The target was a glutaredoxin domain-containing protein from Bacillaceae, possibly a single domain of it: MSKVVVYVSEVNEPSKKVIELLNEYKITFEMKNVTVDKTYLQELQTKGIYGTPATEIDGEFILGYQKNKLKYALGLDDVSHYSSLFDGFNS

The starting design was an 87-residue minibinder: MKKEIIKILKEAFKIYVKARIIYIKNGASKDDIDDLTELYRAYLNQIKYFFLSNPGVSEEEYIKQLRKFLEKFRKEVEEAIEFIKNQ

Structure prediction before any mutation:
């Protein structure tokens, strides 16, 4: 199970979409609100990251709501399902 | 210099547009193209956040940081293009 941390600064559409995606797939995550606690802001900035949402998955950061990149990093890619429908075997 | 800032922002936009064309030519899905747009928006948001967090830095320091963001954005777009081509 990947360790997932999401840094947010305020309720905004990209941050909302990241949270909705993680909840949809039942991903356990920690949320860090940089507006409430500036220590979280400093954590991001020491890593060269100046914006939110920023999603850390096993130490790698994804900026903004990149839906497919997030799904891929979490192992939630649907492409293999599509291949199974056409093939019926592992080809 | 305001002129240099505009240059950097124009270069970022050119990187995004060229990448979008490559995505379309390689049959990228709508969701993949939306990811690319979100990466570009995230780059612009980093610039906004840096300015808001550092109001006292010199124009020279702002430009240095913008160039760092631009190069990071360029590398991330290059990696994203390679991923799309290899799907």
């Amino acid at each position: 199970m990947s360790k997932v941390v999401v840094y947010v600064s305020e309720v905004n559409e990209p941050s909302k979409k990241v949270i909705e995606l993680l909840n949809e797939y039942k991903i356990t995550f920690e949320m860090k609100n940089v507006t409430v606690d500036k220590t979280y802001l400093q954590e991001l900035q020491t890593k060269g990251i100046y914006g939110t949402p920023a999603t850390e998955i096993d130490g790698e950061f994804i900026l903004g709501y990149q839906k497919n990149k997030l799904k891929y990093a979490l192992g939630l890619d649907d492409v293999s399902h599509y291949s199974s429908l056409f093939d019926g075997f592992n080809s | 210099m305001k002129k240099e800032i505009i240059k950097i922002l124009k270069e970022a936009f050119k990187i995004y547009v060229k990448a979008r064309i490559i995505y379309i030519k390689n049959g990228a899905s709508k969701d993949d193209i939306d990811d690319l747009t979100e990466l570009y928006r995230a780059y612009l948001n980093q610039i906004k956040y840096f300015f808001l967090s550092n109001p006292g830095v010199s124009e020279e320091e702002y430009i240095k940081q913008l160039r760092k963001f631009l190069e990071k954005f360029r590398k991330e777009v290059e990696e994203a293009i390679e991923f799309i081509k290899n799907q």

The site included the target's Gly48 to Thr52 loop, its stretch from Leu63 to Gln66, and the helix carrying Lys67, Asn68, Lys69 and Tyr72. The binder's second helix lay across it, with further contacts from the third. All structures here, and all gains, losses and ties in affinity, were computed rather than measured.

Trial 1 put leucine in place of the binder's Phe50 and isoleucine in place of Phe69, and predicted affinity decreased. Both rings, on the second and third helices respectively, had rested against target Tyr50. Their replacements still reached it, so one or both may have fitted the tyrosine less well.

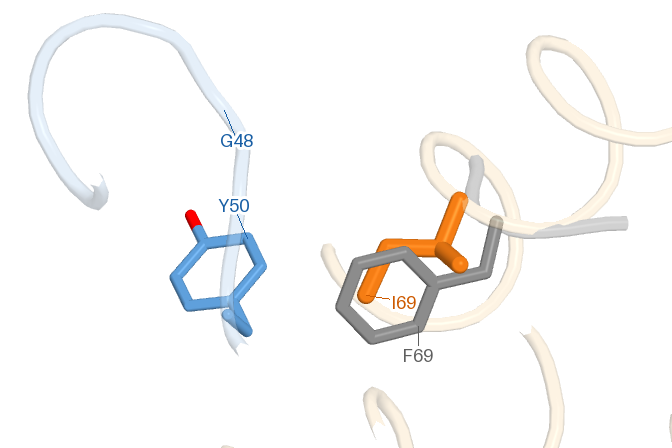
Isoleucine in place of Phe69 near target Gly48 and Tyr50, with the old side chain gray, the new one orange and target residues blue. Dashes in these pictures mark polar contacts in a single prediction; only those that persist from model to model count as bonds in the text.

Trial 2, with asparagine in place of Gly56 and histidine in place of Phe83, left predicted affinity about the same. Loop position 56 made no lasting target contact either way, and histidine, also a flat ring, kept the third helix against target Tyr72. The starting design was retained.

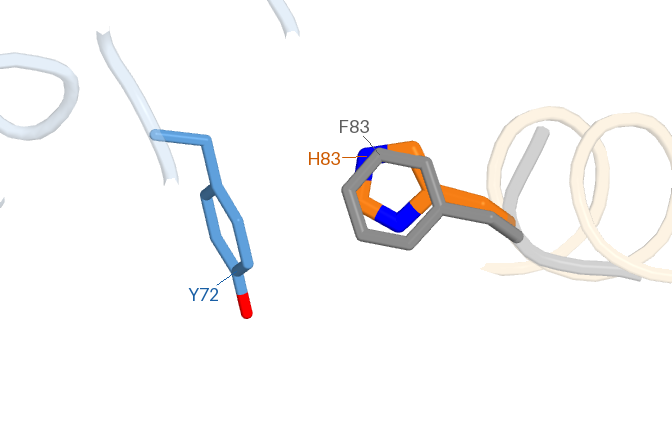
Histidine in place of Phe83, beside target Tyr72.

With threonine in place of Asp32 and phenylalanine in place of Gln46, trial 3 was predicted to bind far worse. These second-helix residues had hydrogen-bonded to target Asn68 and the backbone of target Tyr50, respectively, and both bonds disappeared. The new ring lay against target Leu41 and Tyr50 to Thr52, but the binder shifted, and its Tyr49 and Phe50 left target Tyr50. The added packing apparently could not make up for these losses.

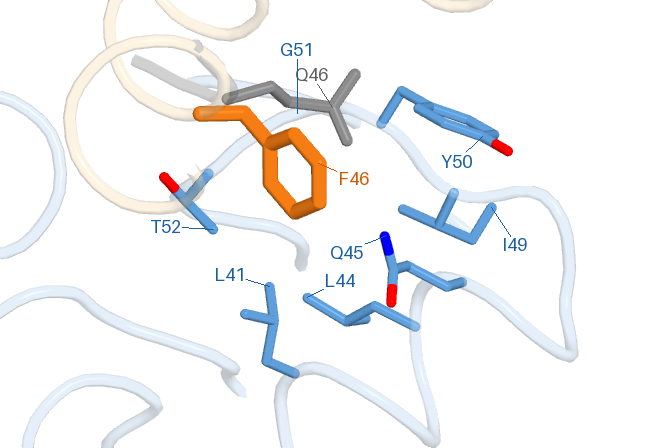
Phenylalanine in place of Gln46 near target Leu41 and Ile49 to Thr52, with the old binder laid onto the new pose.

Trial 4 put valine in place of Ile47 and glycine in place of Tyr49, and predicted affinity increased. Position 47 had no steady target contact, while glycine gave up most of the tyrosine's contact with target Tyr50 and Gly51. On the same helix, however, binder Gln46 gained a hydrogen bond to the backbone of target Gly48 and contact with target Ile49, and binder Leu39 met target Gln66. Removing the bulky ring may have let the helix settle closer, though neither edit was tested alone. This became the best design so far, and both edits were carried forward.

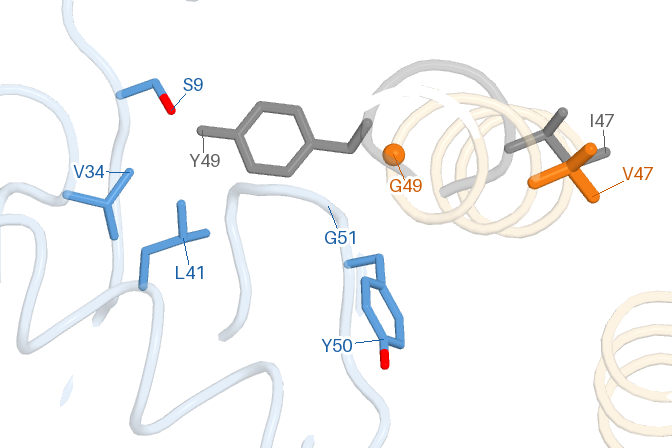
Glycine in place of Tyr49 and valine in place of Ile47, with target Leu41, Tyr50 and Gly51.

Histidine in place of Phe83, alone in trial 5, made little difference to predicted affinity and was not kept. This time the contact with target Tyr72 lapsed, suggesting that it contributed little.

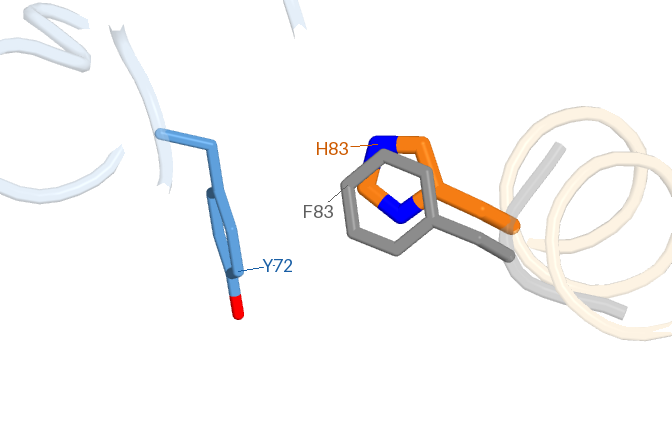
Histidine in place of Phe83, shown with target Tyr72.

In trial 6, glutamate in place of Asp35 and phenylalanine in place of Asn45 sharply decreased predicted affinity. From the second helix, Asp35 had hydrogen-bonded to the backbone of target Lys67, Asn68 and Lys69, at the start of a helix, where exposed amide groups typically welcome a carboxylate. The longer glutamate missed Lys69, and binder Asp31, Asp32 and Glu38 lost their respective contacts with target Lys67, Asn68 and Tyr65. Position 45 only grazed the target before and after.

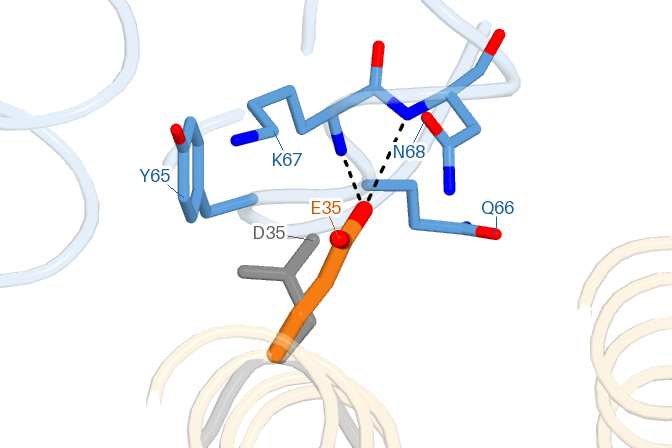
Glutamate in place of Asp35 near target Tyr65 to Asn68, with the old binder laid onto the new pose.

Trial 7 had only tryptophan in place of Asp35 and was predicted to bind far worse. The indole hydrogen-bonded to target Gln66 and reached target Leu85 and Phe86, but the backbone bonds vanished, along with the salt bridge from binder Asp31 and the hydrogen bond from Asp32. This suggested that the small, charged aspartate anchored its neighbors too.

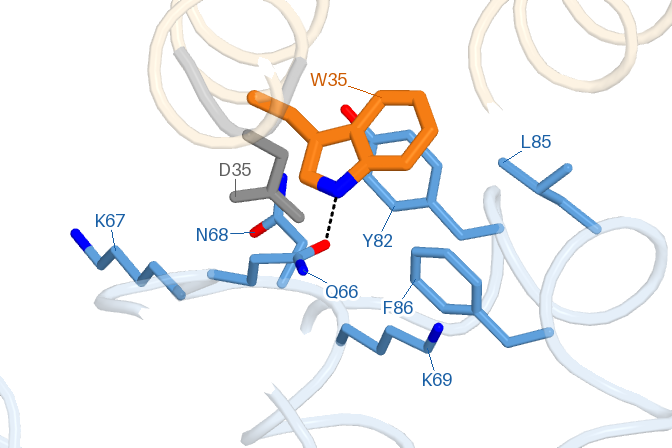
Tryptophan in place of Asp35, with target Gln66 to Lys69, Tyr82, Leu85 and Phe86.

Trial 8 put leucine in place of both Gln46 and Phe83, and predicted affinity decreased greatly. Leu46 touched target Ile49 and Tyr50 but had no side-chain amide to bond with that loop's backbone, while Leu83 lost target Tyr72. Since losing Tyr72 had been tolerated in trial 5, position 46 seemed the likelier cause, although it was not isolated.

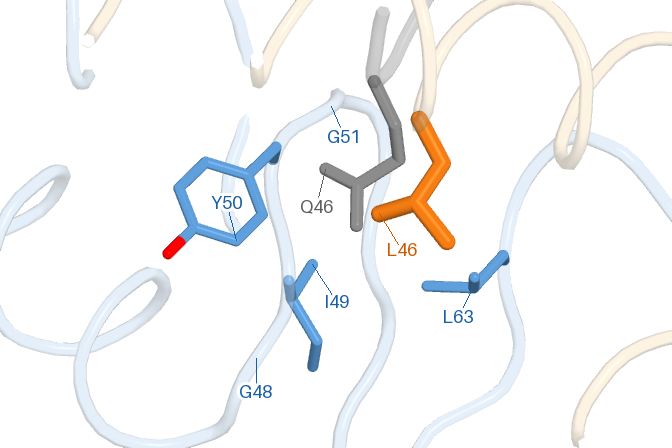
Leucine in place of Gln46, near target Gly48 to Gly51 and Leu63.

Arginine in place of Ala42, in trial 9, brought a large decrease in predicted affinity. The alanine, midway along the second helix, had sat against target Leu63. The variant could not be placed reliably on the target, perhaps because a long, charged side chain did not fit this hydrophobic spot.

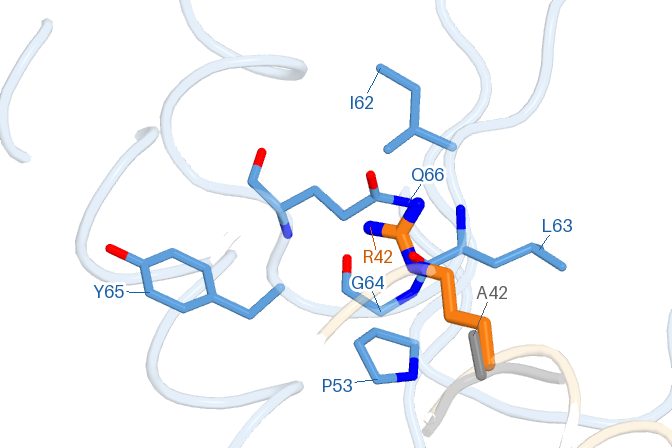
Arginine in place of Ala42, laid onto the earlier design's pose near target Ile62 to Gln66.

Trial 10, with asparagine in place of Asp34, was predicted to bind about as well as the best design so far and was not kept. The aspartate had no steady target partner and the asparagine only brushed target Tyr65, so this second-helix charge seemed dispensable.

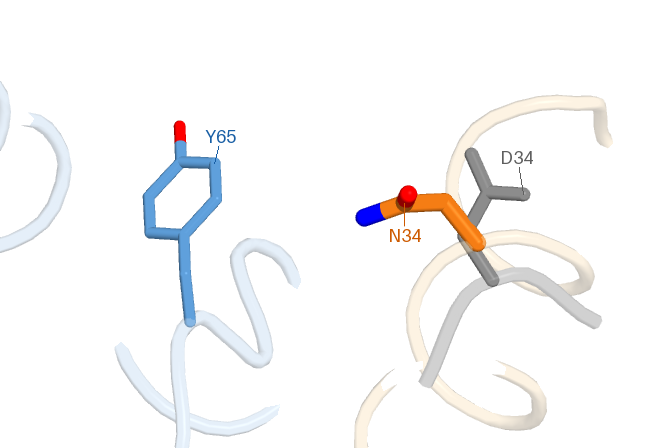
Asparagine in place of Asp34, near target Tyr65.

Trial 11 combined serine in place of Leu39 with isoleucine in place of Phe50, and predicted affinity decreased. The small serine kept little of leucine's contact with target Gln66, while isoleucine still met target Tyr50. The reduced packing, the missing ring or both could have been responsible.

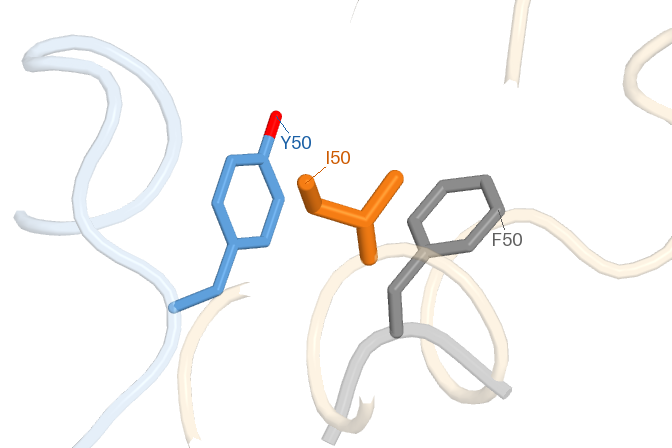
Isoleucine in place of Phe50, beside target Tyr50.

With aspartate in place of Ser53, at the end of the second helix, trial 12 was predicted to bind worse. The hydrogen bond to target Gln45 survived, but serine's contact with target Tyr50 did not, and binder Gln46 lost its bond to target Gly48. A larger, charged group probably disturbed the fit against this loop.

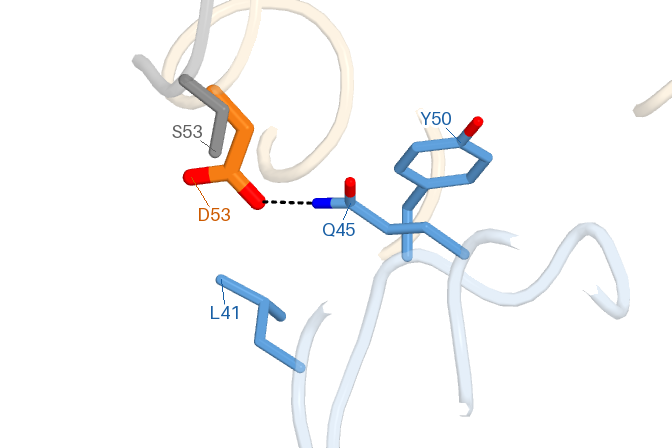
Aspartate in place of Ser53, with target Leu41, Gln45 and Tyr50.

Trial 13 put proline in place of Glu38 and valine in place of Gln46, and predicted affinity decreased steeply. Glu38 had lain against target Tyr65, and Gln46 had bonded to the backbone of target Gly48 and Tyr50. No dependable binding arrangement emerged, so only general chemistry offered a reason: proline tends to break helices, and valine's side chain cannot form hydrogen bonds.

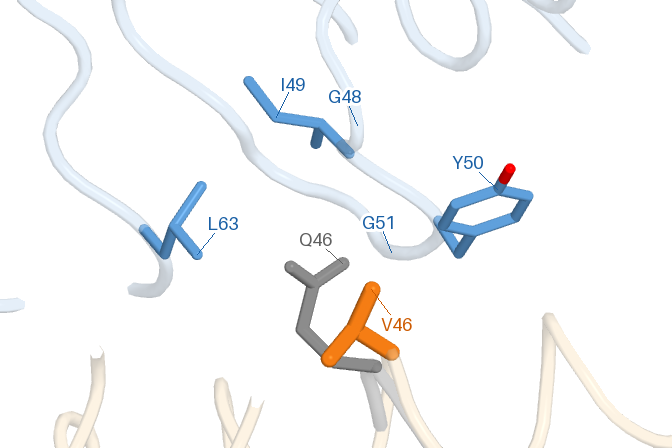
Valine in place of Gln46, laid onto the earlier design's pose near target Gly48 to Gly51 and Leu63.

Carrying tyrosine in place of Asp35 and tryptophan in place of Phe50, trial 14 was predicted to bind much worse. The binder sat differently, with Trp50 still on target Tyr50 and Tyr35 against target Asn68 and Tyr82. Loss of the aspartate's backbone bonds was a plausible cause, though the tryptophan may have contributed.

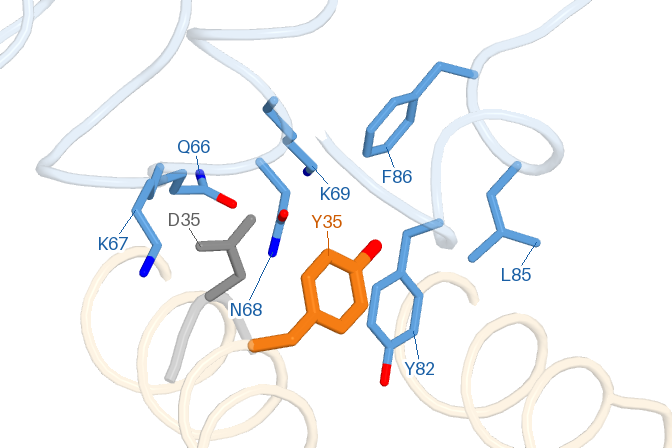
Tyrosine in place of Asp35, with target Gln66 to Lys69 and Tyr82.

In trial 15, leucine in place of Gly49 and glutamine in place of Asn54 decreased predicted affinity. Leucine pressed against target Tyr50, while loop position 54 lost its faint contact there. The contacts that binder Leu39 and Gln46 had gained in trial 4 disappeared, supporting the idea that bulk at position 49 held the helix away.

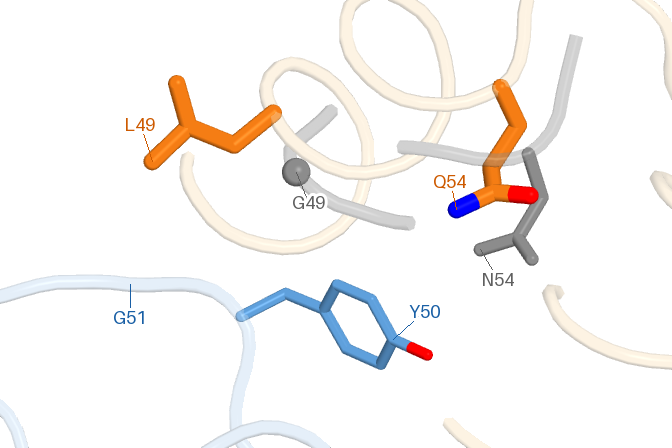
Leucine in place of Gly49 and glutamine in place of Asn54, near target Tyr50 and Gly51.

Trial 16, with methionine in place of Ala12, was predicted to bind better, and the edit was kept. This first-helix position had no steady target contact in either form, yet binder Tyr43 now met target Leu63 and binder Glu76 formed a salt bridge with target Lys69. Methionine may have adjusted the packing between the binder's helices, but the contacts did not show how.

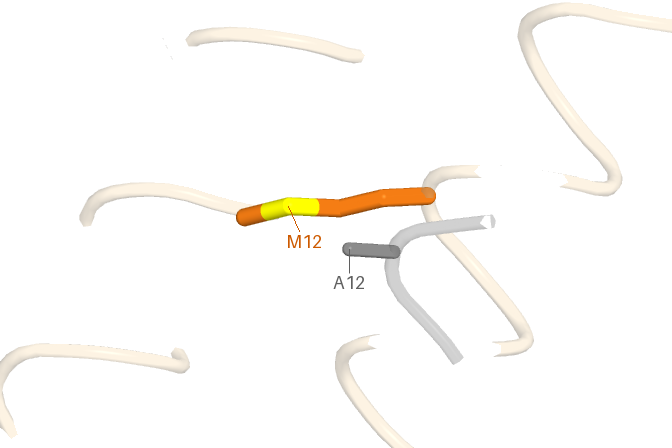
Methionine in place of Ala12, with no target residue close enough to be drawn.

The best design overall, predicted to bind far better than the start, had methionine in place of Ala12, valine in place of Ile47 and glycine in place of Tyr49: MKKEIIKILKEMFKIYVKARIIYIKNGASKDDIDDLTELYRAYLNQVKGFFLSNPGVSEEEYIKQLRKFLEKFRKEVEEAIEFIKNQ

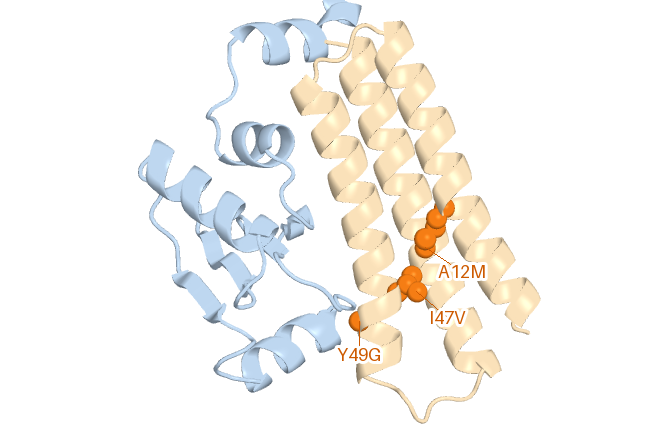
The final complex, with the target pale blue, the binder pale orange and the side chains that differ from the start as orange spheres.

The predictions favored a binder helix with polar anchors on the target's backbone. One was a short carboxylate, Asp35, against target Lys67 to Lys69, supported by binder Asp31 and Asp32. The other appeared to be the amide of Gln46 against target Gly48 to Gly51, although it was never edited alone. Around them, the favored binder kept a small Ala42 against target Leu63, Leu39 against target Gln66, aromatic Phe50 and Phe69 around target Tyr50, and a small, neutral Ser53 by target Gln45. Predicted gains came from Gly49 with Val47, and from Met12 away from the interface, while binder positions 34 and 83 tolerated similarly shaped residues. The predictions argued against enlarging binder positions 35, 42 or 49, making 46 hydrophobic, putting an acid at 53, or placing proline within the binding helix.